Interviewer: An arginine just beyond the end of a helix marks this site on the target, a response regulator receiver domain-containing protein from Rhodoblastus. The binder is an antibody Fv, numbered sequentially along each chain.

The target sequence is: MSAICIIDDDCLIRLGIEMVLEDAGFRVRTFSSAAEFLQTGDFSDIDCILTDVEMPGGVTGLDLLAEMGGAAPACPIVVMTGKGEGSFRRAALALGARGYLEKPVPAPRLVAAVSDALRPAAPILAAE

The starting design is: VH: QITLKESGPTLVKPTQTLTLTCTFSGFSHPPPPPDSSWIRQPPGKALEWLASIYVRDHKMYNPSLKSRLTVTKDTSKNQVVLTMTNMDPVDTATYYCARILDAGLDYWGQGTLVTVSS VL: DIQMTQSPSSLSTSVGDRVTITCRASQDIGDYLAWYQQKPGKAPKLLIYDADNLASGVASRFSGSGSGTDFTFTISSLQPEDVATYFCQQYQSSPLTFGQGTKLEIK

A model of the two together, with the target as the first chain:
């Protein structure tokens, strides 16, 4: 059973996403901020992070991507943005986001994006 | 070019269980079965979504049919399997499988007609 | 459940004509709507996703527009190979639901 971490400061958005993912058979952990998430210190049981970009507390979803993303991230990260915030898409993808969603996210789109993010990336066989 | 093919019985008696298999081919690399959906179309009626199956066996079912449906995948055979219990003549339809891409259904199988009759 | 209603149910027109098909959702679905083409005896084919985005490899004469509850599918200049049934599908919410289809023929 795959475990999904949801990071969003809006409690109704977190609840809605949690319900959709649990109906599809995911385990869900929720956080109200990226700072709260980082304070847990143990991410070994998380298979995918679904994070809002703009959050209070000084750490954005893009900051989280920069901290944890890259060519071989420990955990795939899917980014969510509010309506009309499409300018973050290029930056998120450049930082290694495995998906980009505009809120409100319909249930089928949400499950498909998480499913895609959980698929194995091509192995990194040689480093330069 | 991904191809999908439905297989299974074309005639089923009322109360029996239907099992349909969707076989995926045409991959340029050997992945597990892609995210996919089962859809049916009764003669002269609209298409009806039945179920979807995702990575690591995560699933969504049409709530009106959920108690009768099971969808599974067999990665060794690159197949997805739909099981529908307690078949009735109203379940007579063409059954399709289709690949999910960005929540759309971009490749569909040819479909298989299943007739439920005594 | 979100019901999808297409209009017209059938349409007969001439090569080169502009074709317009509409799809109405029973409640707001944003732009989460797809259009499919199905020729007799063939698999359905995705043409348009997210209301107005052309799927890969689809001819530019096909287009979609709309949001909320009212959507339009257009063929700018009908070609002989466009004879098919066209249907819309919403993916705003579960269950996924389809329009009943529009059968397109050439006079």

How do the two meet?

Designer: Every structure and binding outcome here comes from computation, not from experiment. That arginine, target R119, forms a salt bridge with heavy-chain D35. Heavy-chain CDR-H2 lies against the preceding helix, from target V111 to L118, while CDR-H3 and the light chain gather around target P108 and R109.

Interviewer: The first step combines heavy-chain V55M and H58T in CDR-H2. V55 rests against target S115 and L118, while H58 hydrogen-bonds to target S2 and the A24 backbone and touches G25 and F26. What happens?

Designer: Predicted affinity decreases sharply, and the antibody has no reliable placement. Threonine may be too short to replace the histidine, or methionine may crowd the helix, but the pair doesn't separate these effects. The start remains the running best.

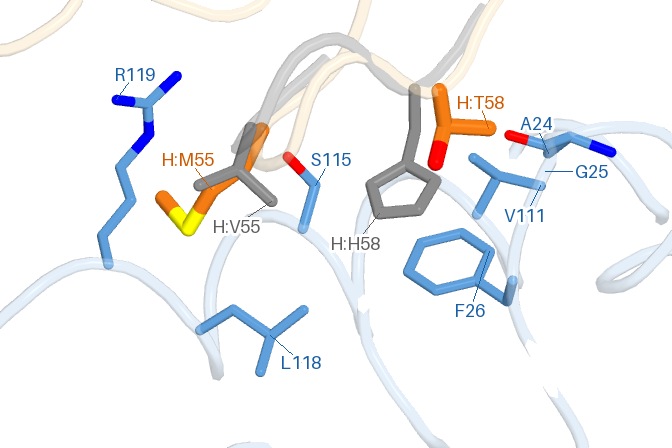
Heavy-chain V55M and H58T are laid onto the earlier pose near target A24, F26, S115 and L118, with old side chains gray, new ones orange and target residues blue. The close-ups each come from a single predicted structure, whose polar contacts are dashed; the discussion ignores those that don't recur across predictions.

Interviewer: What about light-chain Q92N? This CDR-L3 glutamine only grazes target P106, A107 and P108.

Designer: The modelled interface improves, and Q92N is carried forward. Asparagine grazes the same residues. Elsewhere, heavy-chain V55 gains contact with target R119, and light-chain Y32 loses its hydrogen bond to the target P104 backbone. These shifts don't clearly explain the gain.

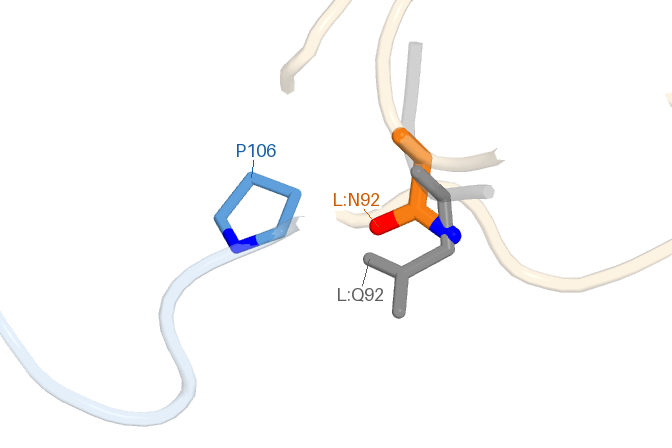
Light-chain Q92N is shown beside target P106.

Interviewer: Heavy-chain R56, in CDR-H2, forms a salt bridge with target D47 and a hydrogen bond with target S2. How does R56V fare?

Designer: It brings a large predicted loss and is dropped. No dependable pose emerges, probably because a short, uncharged valine can replace neither polar interaction.

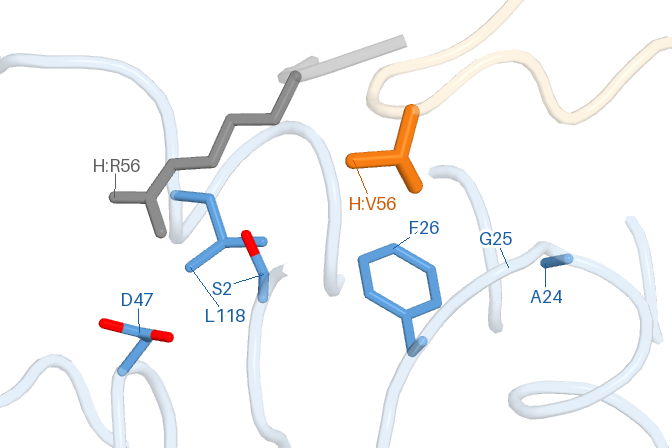
Heavy-chain R56V appears with target S2, D47 and L118.

Interviewer: In CDR-H1, heavy-chain P30 brushes target R119 and P120. What does P30W do?

Designer: Predicted binding is much weaker, so proline stays. The variant's position on the target is uncertain. A bulky indole may not fit here, or it may change the shape of this proline-rich loop.

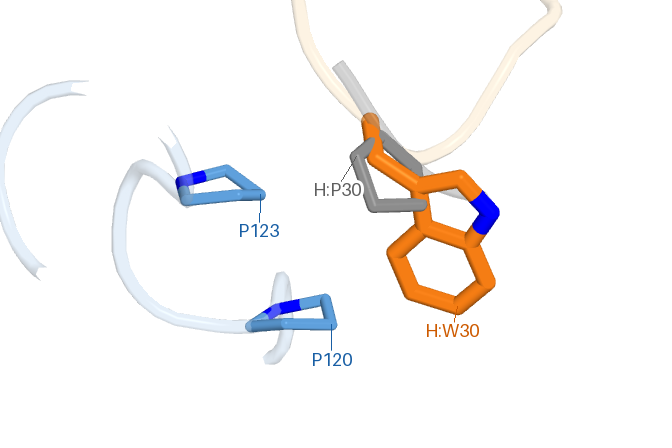
Heavy-chain P30W is drawn near target P120 and P123.

Interviewer: And light-chain L96F, in CDR-L3, where leucine sits against target P108?

Designer: The modelled interface deteriorates badly, and the edit is discarded. There is no trustworthy pose to inspect, but a rigid phenyl ring may be too large for the space beside that proline, even though it is just as nonpolar.

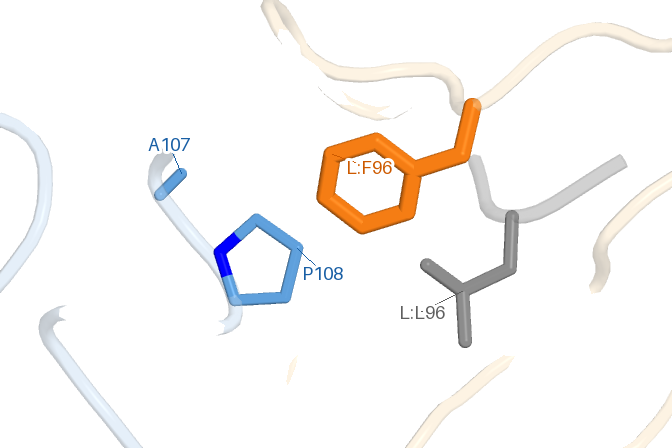
Light-chain L96F is shown with target A107 and P108.

Interviewer: The next step pairs heavy-chain P30D and P32D. P30 has that light touch on target R119 and P120, and P32 has no lasting contact. What is the result?

Designer: Predicted affinity increases greatly, and both edits enter the running best. D30 lies against target R119 and P120 and forms a salt bridge with the arginine, which also hydrogen-bonds to the D32 backbone. Heavy-chain R56 trades its hydrogen bond to target S2 for one to the L118 backbone. Negative charge plausibly suits a loop facing arginine, though neither edit can take the credit alone.

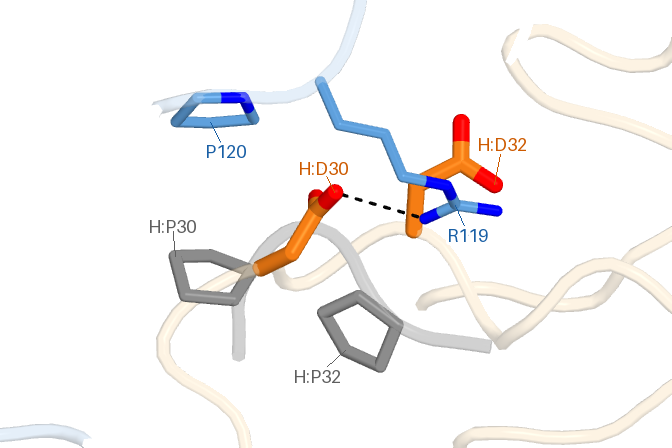
Heavy-chain P30D and P32D appear beside target R119 and P120.

Interviewer: Light-chain G30, in CDR-L1, makes no consistent contact with the target. What comes of G30D?

Designer: Predicted binding is essentially unchanged, so glycine stays. The aspartate does form a salt bridge with target K83. At the rim of an interface, such a pairing may barely repay the cost of shedding water.

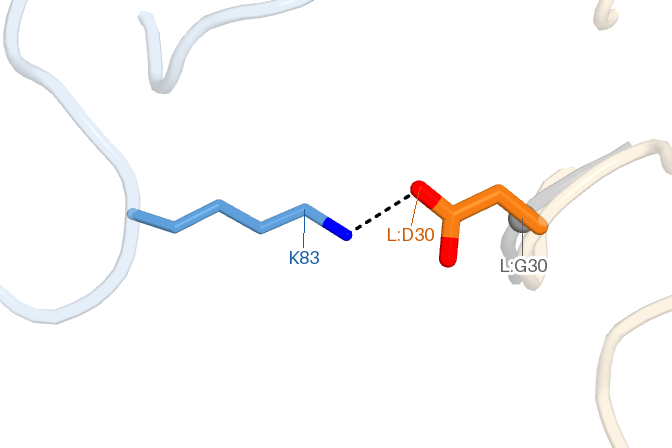
Light-chain G30D is drawn with target K83.

Interviewer: How about light-chain S93A? That CDR-L3 serine just skims target P108.

Designer: Predicted affinity holds about level, and the edit isn't kept. Alanine skims the same proline, suggesting that the serine hydroxyl contributes little.

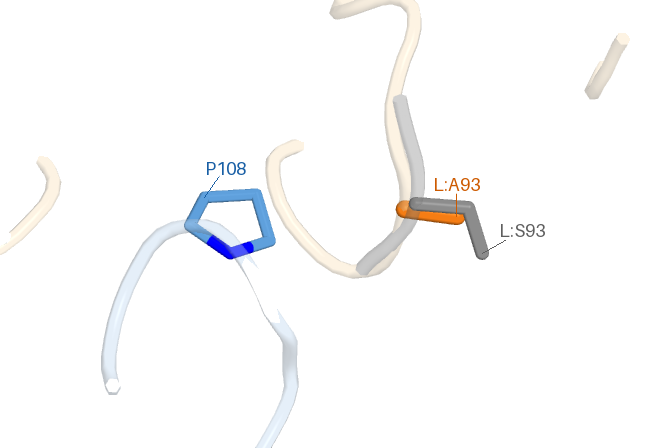
Light-chain S93A is shown near target P108.

Interviewer: Now heavy-chain V55F comes with light-chain A55Q. The valine touches target S115, L118 and R119, with a backbone hydrogen bond to S115. The alanine, in CDR-L2, has no stable contact.

Designer: Together they are predicted to impair binding, and neither is retained. Phenylalanine keeps the valine's contacts and adds target P120, but heavy-chain D30 loses its contact with that proline. Heavy-chain R56 also loses its salt bridge to target D47 and its hydrogen bond to L118. The ring may displace its neighbours, although the glutamine, which makes no steady contact either, can't be ruled out.

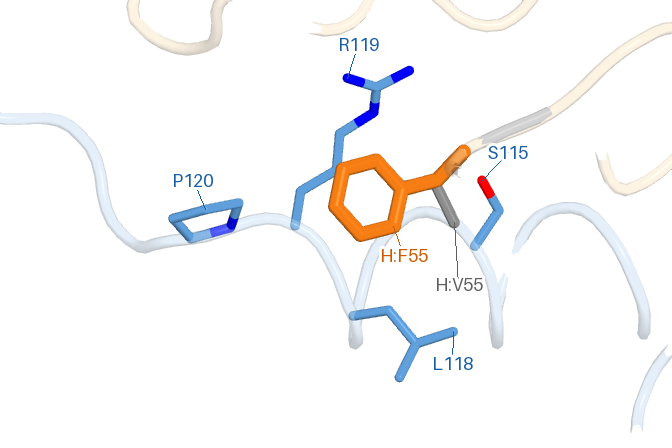
Heavy-chain V55F appears among target S115, L118, R119 and P120.

Interviewer: What about heavy-chain D30F and D102P? D30 pairs with target R119 and touches P120, while D102, in CDR-H3, hydrogen-bonds through its backbone to target R109.

Designer: The predicted loss is large, so both aspartates stay. P102 keeps the backbone bond and adds contact with target A112, but F30 has no steady hold on the target. Heavy-chain H29 loses contact with target A122, and heavy-chain R56 its bond to target L118. Removing the salt bridge is a likely cause, and the earlier tryptophan also argues against a large ring at position 30, but D102P may contribute.

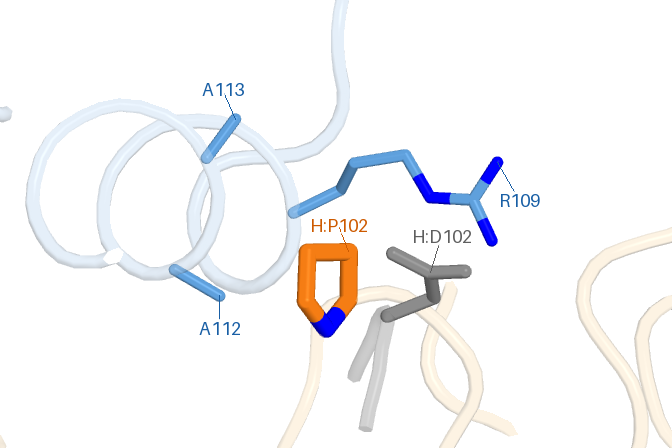
Heavy-chain D102P is drawn with target R109, A112 and A113.

Interviewer: Back at light-chain S93, with its faint touch on target P108, what does S93M do?

Designer: The modelled interface is about as good as before, and serine remains. Methionine also makes only glancing contact. With alanine and methionine both tolerated, this side chain seems to matter little.

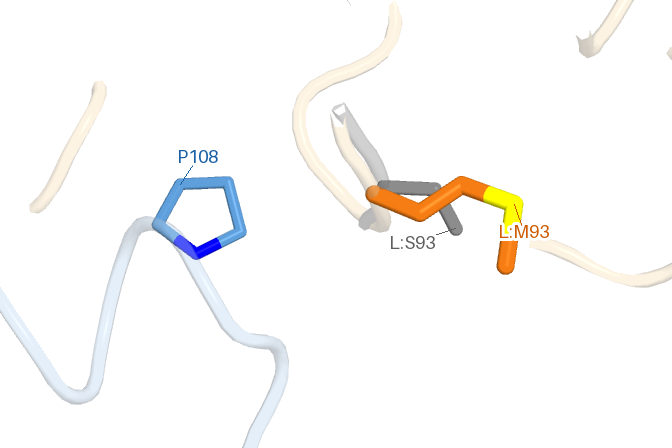
Light-chain S93M is shown beside target P108.

Interviewer: Heavy-chain D35, in CDR-H1, hydrogen-bonds to target S115 as well as pairing with R119. How does D35Y compare?

Designer: Predicted affinity decreases steeply, and the running best stands. No convincing bound arrangement appears. A compact carboxylate can serve both partners at once, whereas tyrosine lacks the charge and probably needs too much room.

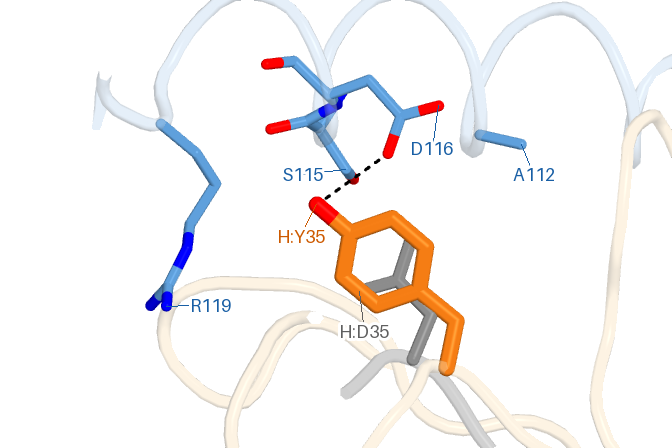
Heavy-chain D35Y appears with target S115, D116 and R119.

Interviewer: In the same loop, heavy-chain H29 hydrogen-bonds to the backbone of target P120 and A121 and leans on A122 and P123. What follows from H29F?

Designer: There is no clear predicted gain or loss, so histidine is kept. Phenylalanine gives up the hydrogen bonds but lies along target P120 through P123. Nonpolar contact with these prolines and alanines may make up the difference.

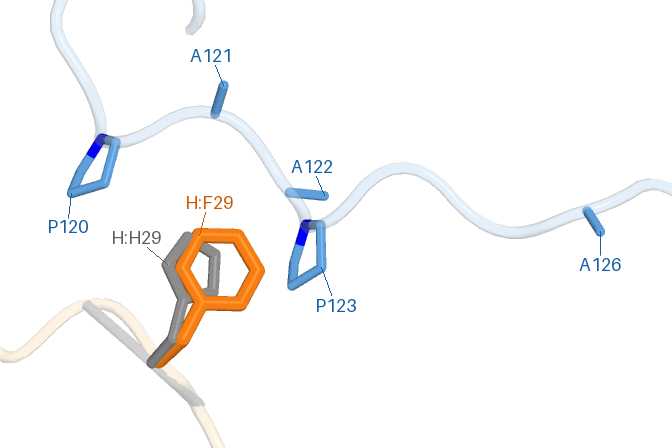
Heavy-chain H29F is drawn alongside target P120, A121, A122 and P123.

Interviewer: Heavy-chain Y54, in CDR-H2, covers target V111, A112 and S115. What about Y54D?

Designer: That edit is predicted to impair binding severely and is set aside. The variant can't be placed with confidence. Aspartate presumably removes a broad packing surface and brings a charge to a largely nonpolar face of the helix.

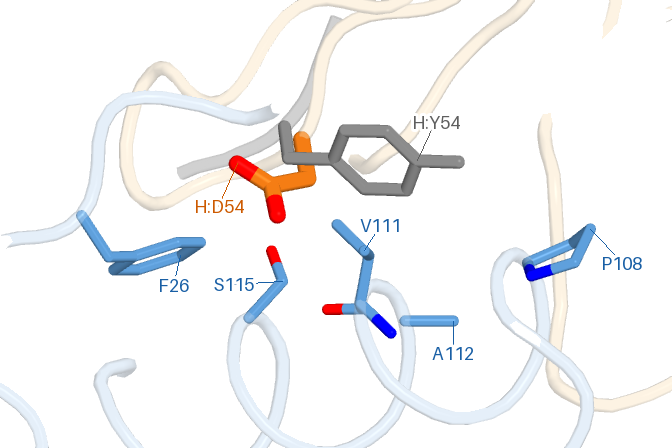
Heavy-chain Y54D is laid onto the earlier pose beside target V111, A112 and S115.

Interviewer: Another step joins heavy-chain P34V with light-chain Y32W. The CDR-H1 proline hardly reaches target R119, and the CDR-L1 tyrosine rests on target P106 and R109.

Designer: Predicted binding is far weaker, and neither edit is adopted. Without a credible pose, the cause is unclear. The proline may shape the loop next to heavy-chain D35, or tryptophan may be too wide for the tyrosine's place.

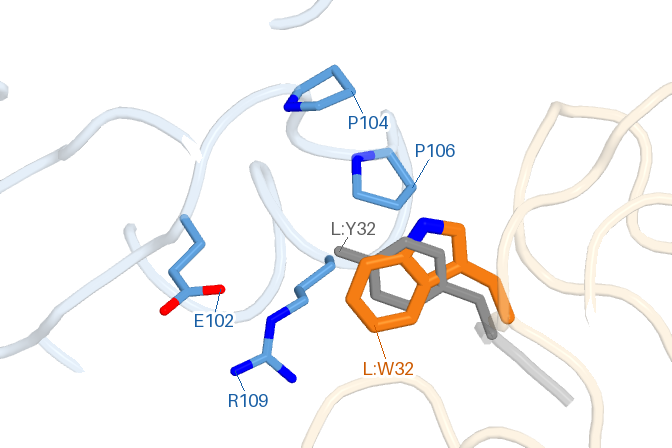
Light-chain Y32W is shown with target P104, P106 and R109.

Interviewer: And heavy-chain P34L with light-chain Y91N? P34 has that marginal contact with target R119, and Y91, in CDR-L3, now only brushes target P106, P108 and R109.

Designer: This gives a heavy predicted loss, leaving the running best as it is. The binding geometry is again unresolved. Both pairs that replace P34 fare poorly, which fits a structural role for the proline, but each also replaces a light-chain tyrosine that could matter as much.

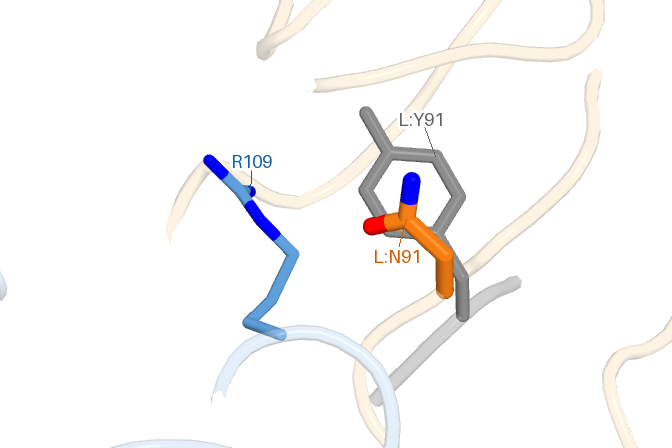
Light-chain Y91N appears near target R109.

Interviewer: Light-chain S94, in CDR-L3, has no persistent target contact. What happens with S94F?

Designer: Predicted affinity increases, and the edit joins the running best. The ring settles against target A107 and P108, while heavy-chain M60 shifts from target V111 to D23 and A24. Phenylalanine probably covers a nonpolar patch at the start of the helix that serine is too small to reach.

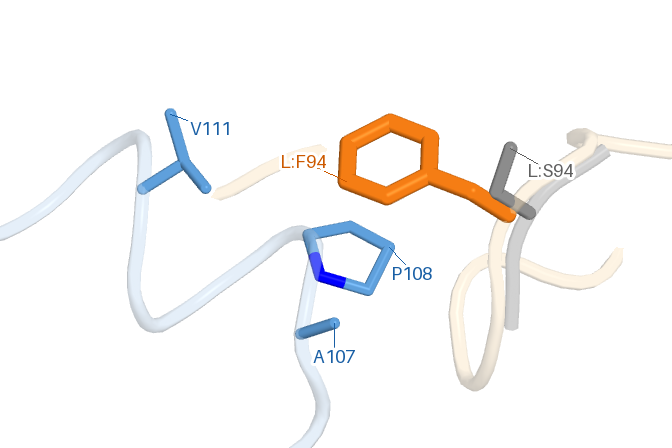
Light-chain S94F is drawn with target A107, P108 and V111.

Interviewer: Which design ranks best overall?

Designer: The one carrying heavy-chain P30D and P32D with light-chain Q92N and S94F. Its predicted binding is far stronger than the start's, and its interface is modelled with confidence.

Its sequence is: VH: QITLKESGPTLVKPTQTLTLTCTFSGFSHDPDPPDSSWIRQPPGKALEWLASIYVRDHKMYNPSLKSRLTVTKDTSKNQVVLTMTNMDPVDTATYYCARILDAGLDYWGQGTLVTVSS VL: DIQMTQSPSSLSTSVGDRVTITCRASQDIGDYLAWYQQKPGKAPKLLIYDADNLASGVASRFSGSGSGTDFTFTISSLQPEDVATYFCQQYNSFPLTFGQGTKLEIK

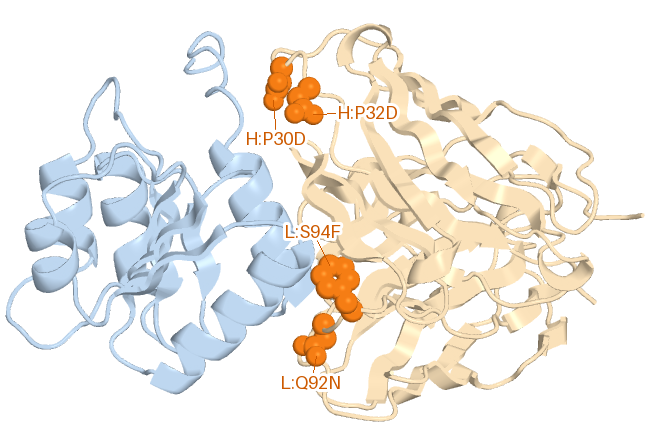
The whole final complex shows the target in pale blue and the binder in pale orange, with side chains that differ from the start as orange spheres.

Interviewer: So what does this target want from a binder?

Designer: The predictions favor compact acidic side chains around target R119, with heavy-chain D30 and D35 making salt bridges and the D32 and P33 backbones adding hydrogen bonds. Target D47 pairs with the long, positive heavy-chain R56. Heavy-chain H58 hydrogen-bonds to target S2 and A24, and light-chain D50 pairs with target R109, though no step isolates either.

Along the helix, they favor nonpolar groups of fitting size: heavy-chain Y54 and V55 across target V111 to L118, and light-chain F94 and L96 around target P108. Asparagine is preferred at light-chain 92, for unclear reasons. Light-chain 30 and 93 and heavy-chain 29 tolerate the alternatives tried.

They disfavor large aromatics at heavy-chain 30 and 35 or light-chain 96, aspartate in place of heavy-chain Y54, and a short nonpolar residue in place of heavy-chain R56. Enlarging heavy-chain V55 or replacing heavy-chain P34 also looks risky, on the evidence of paired edits only.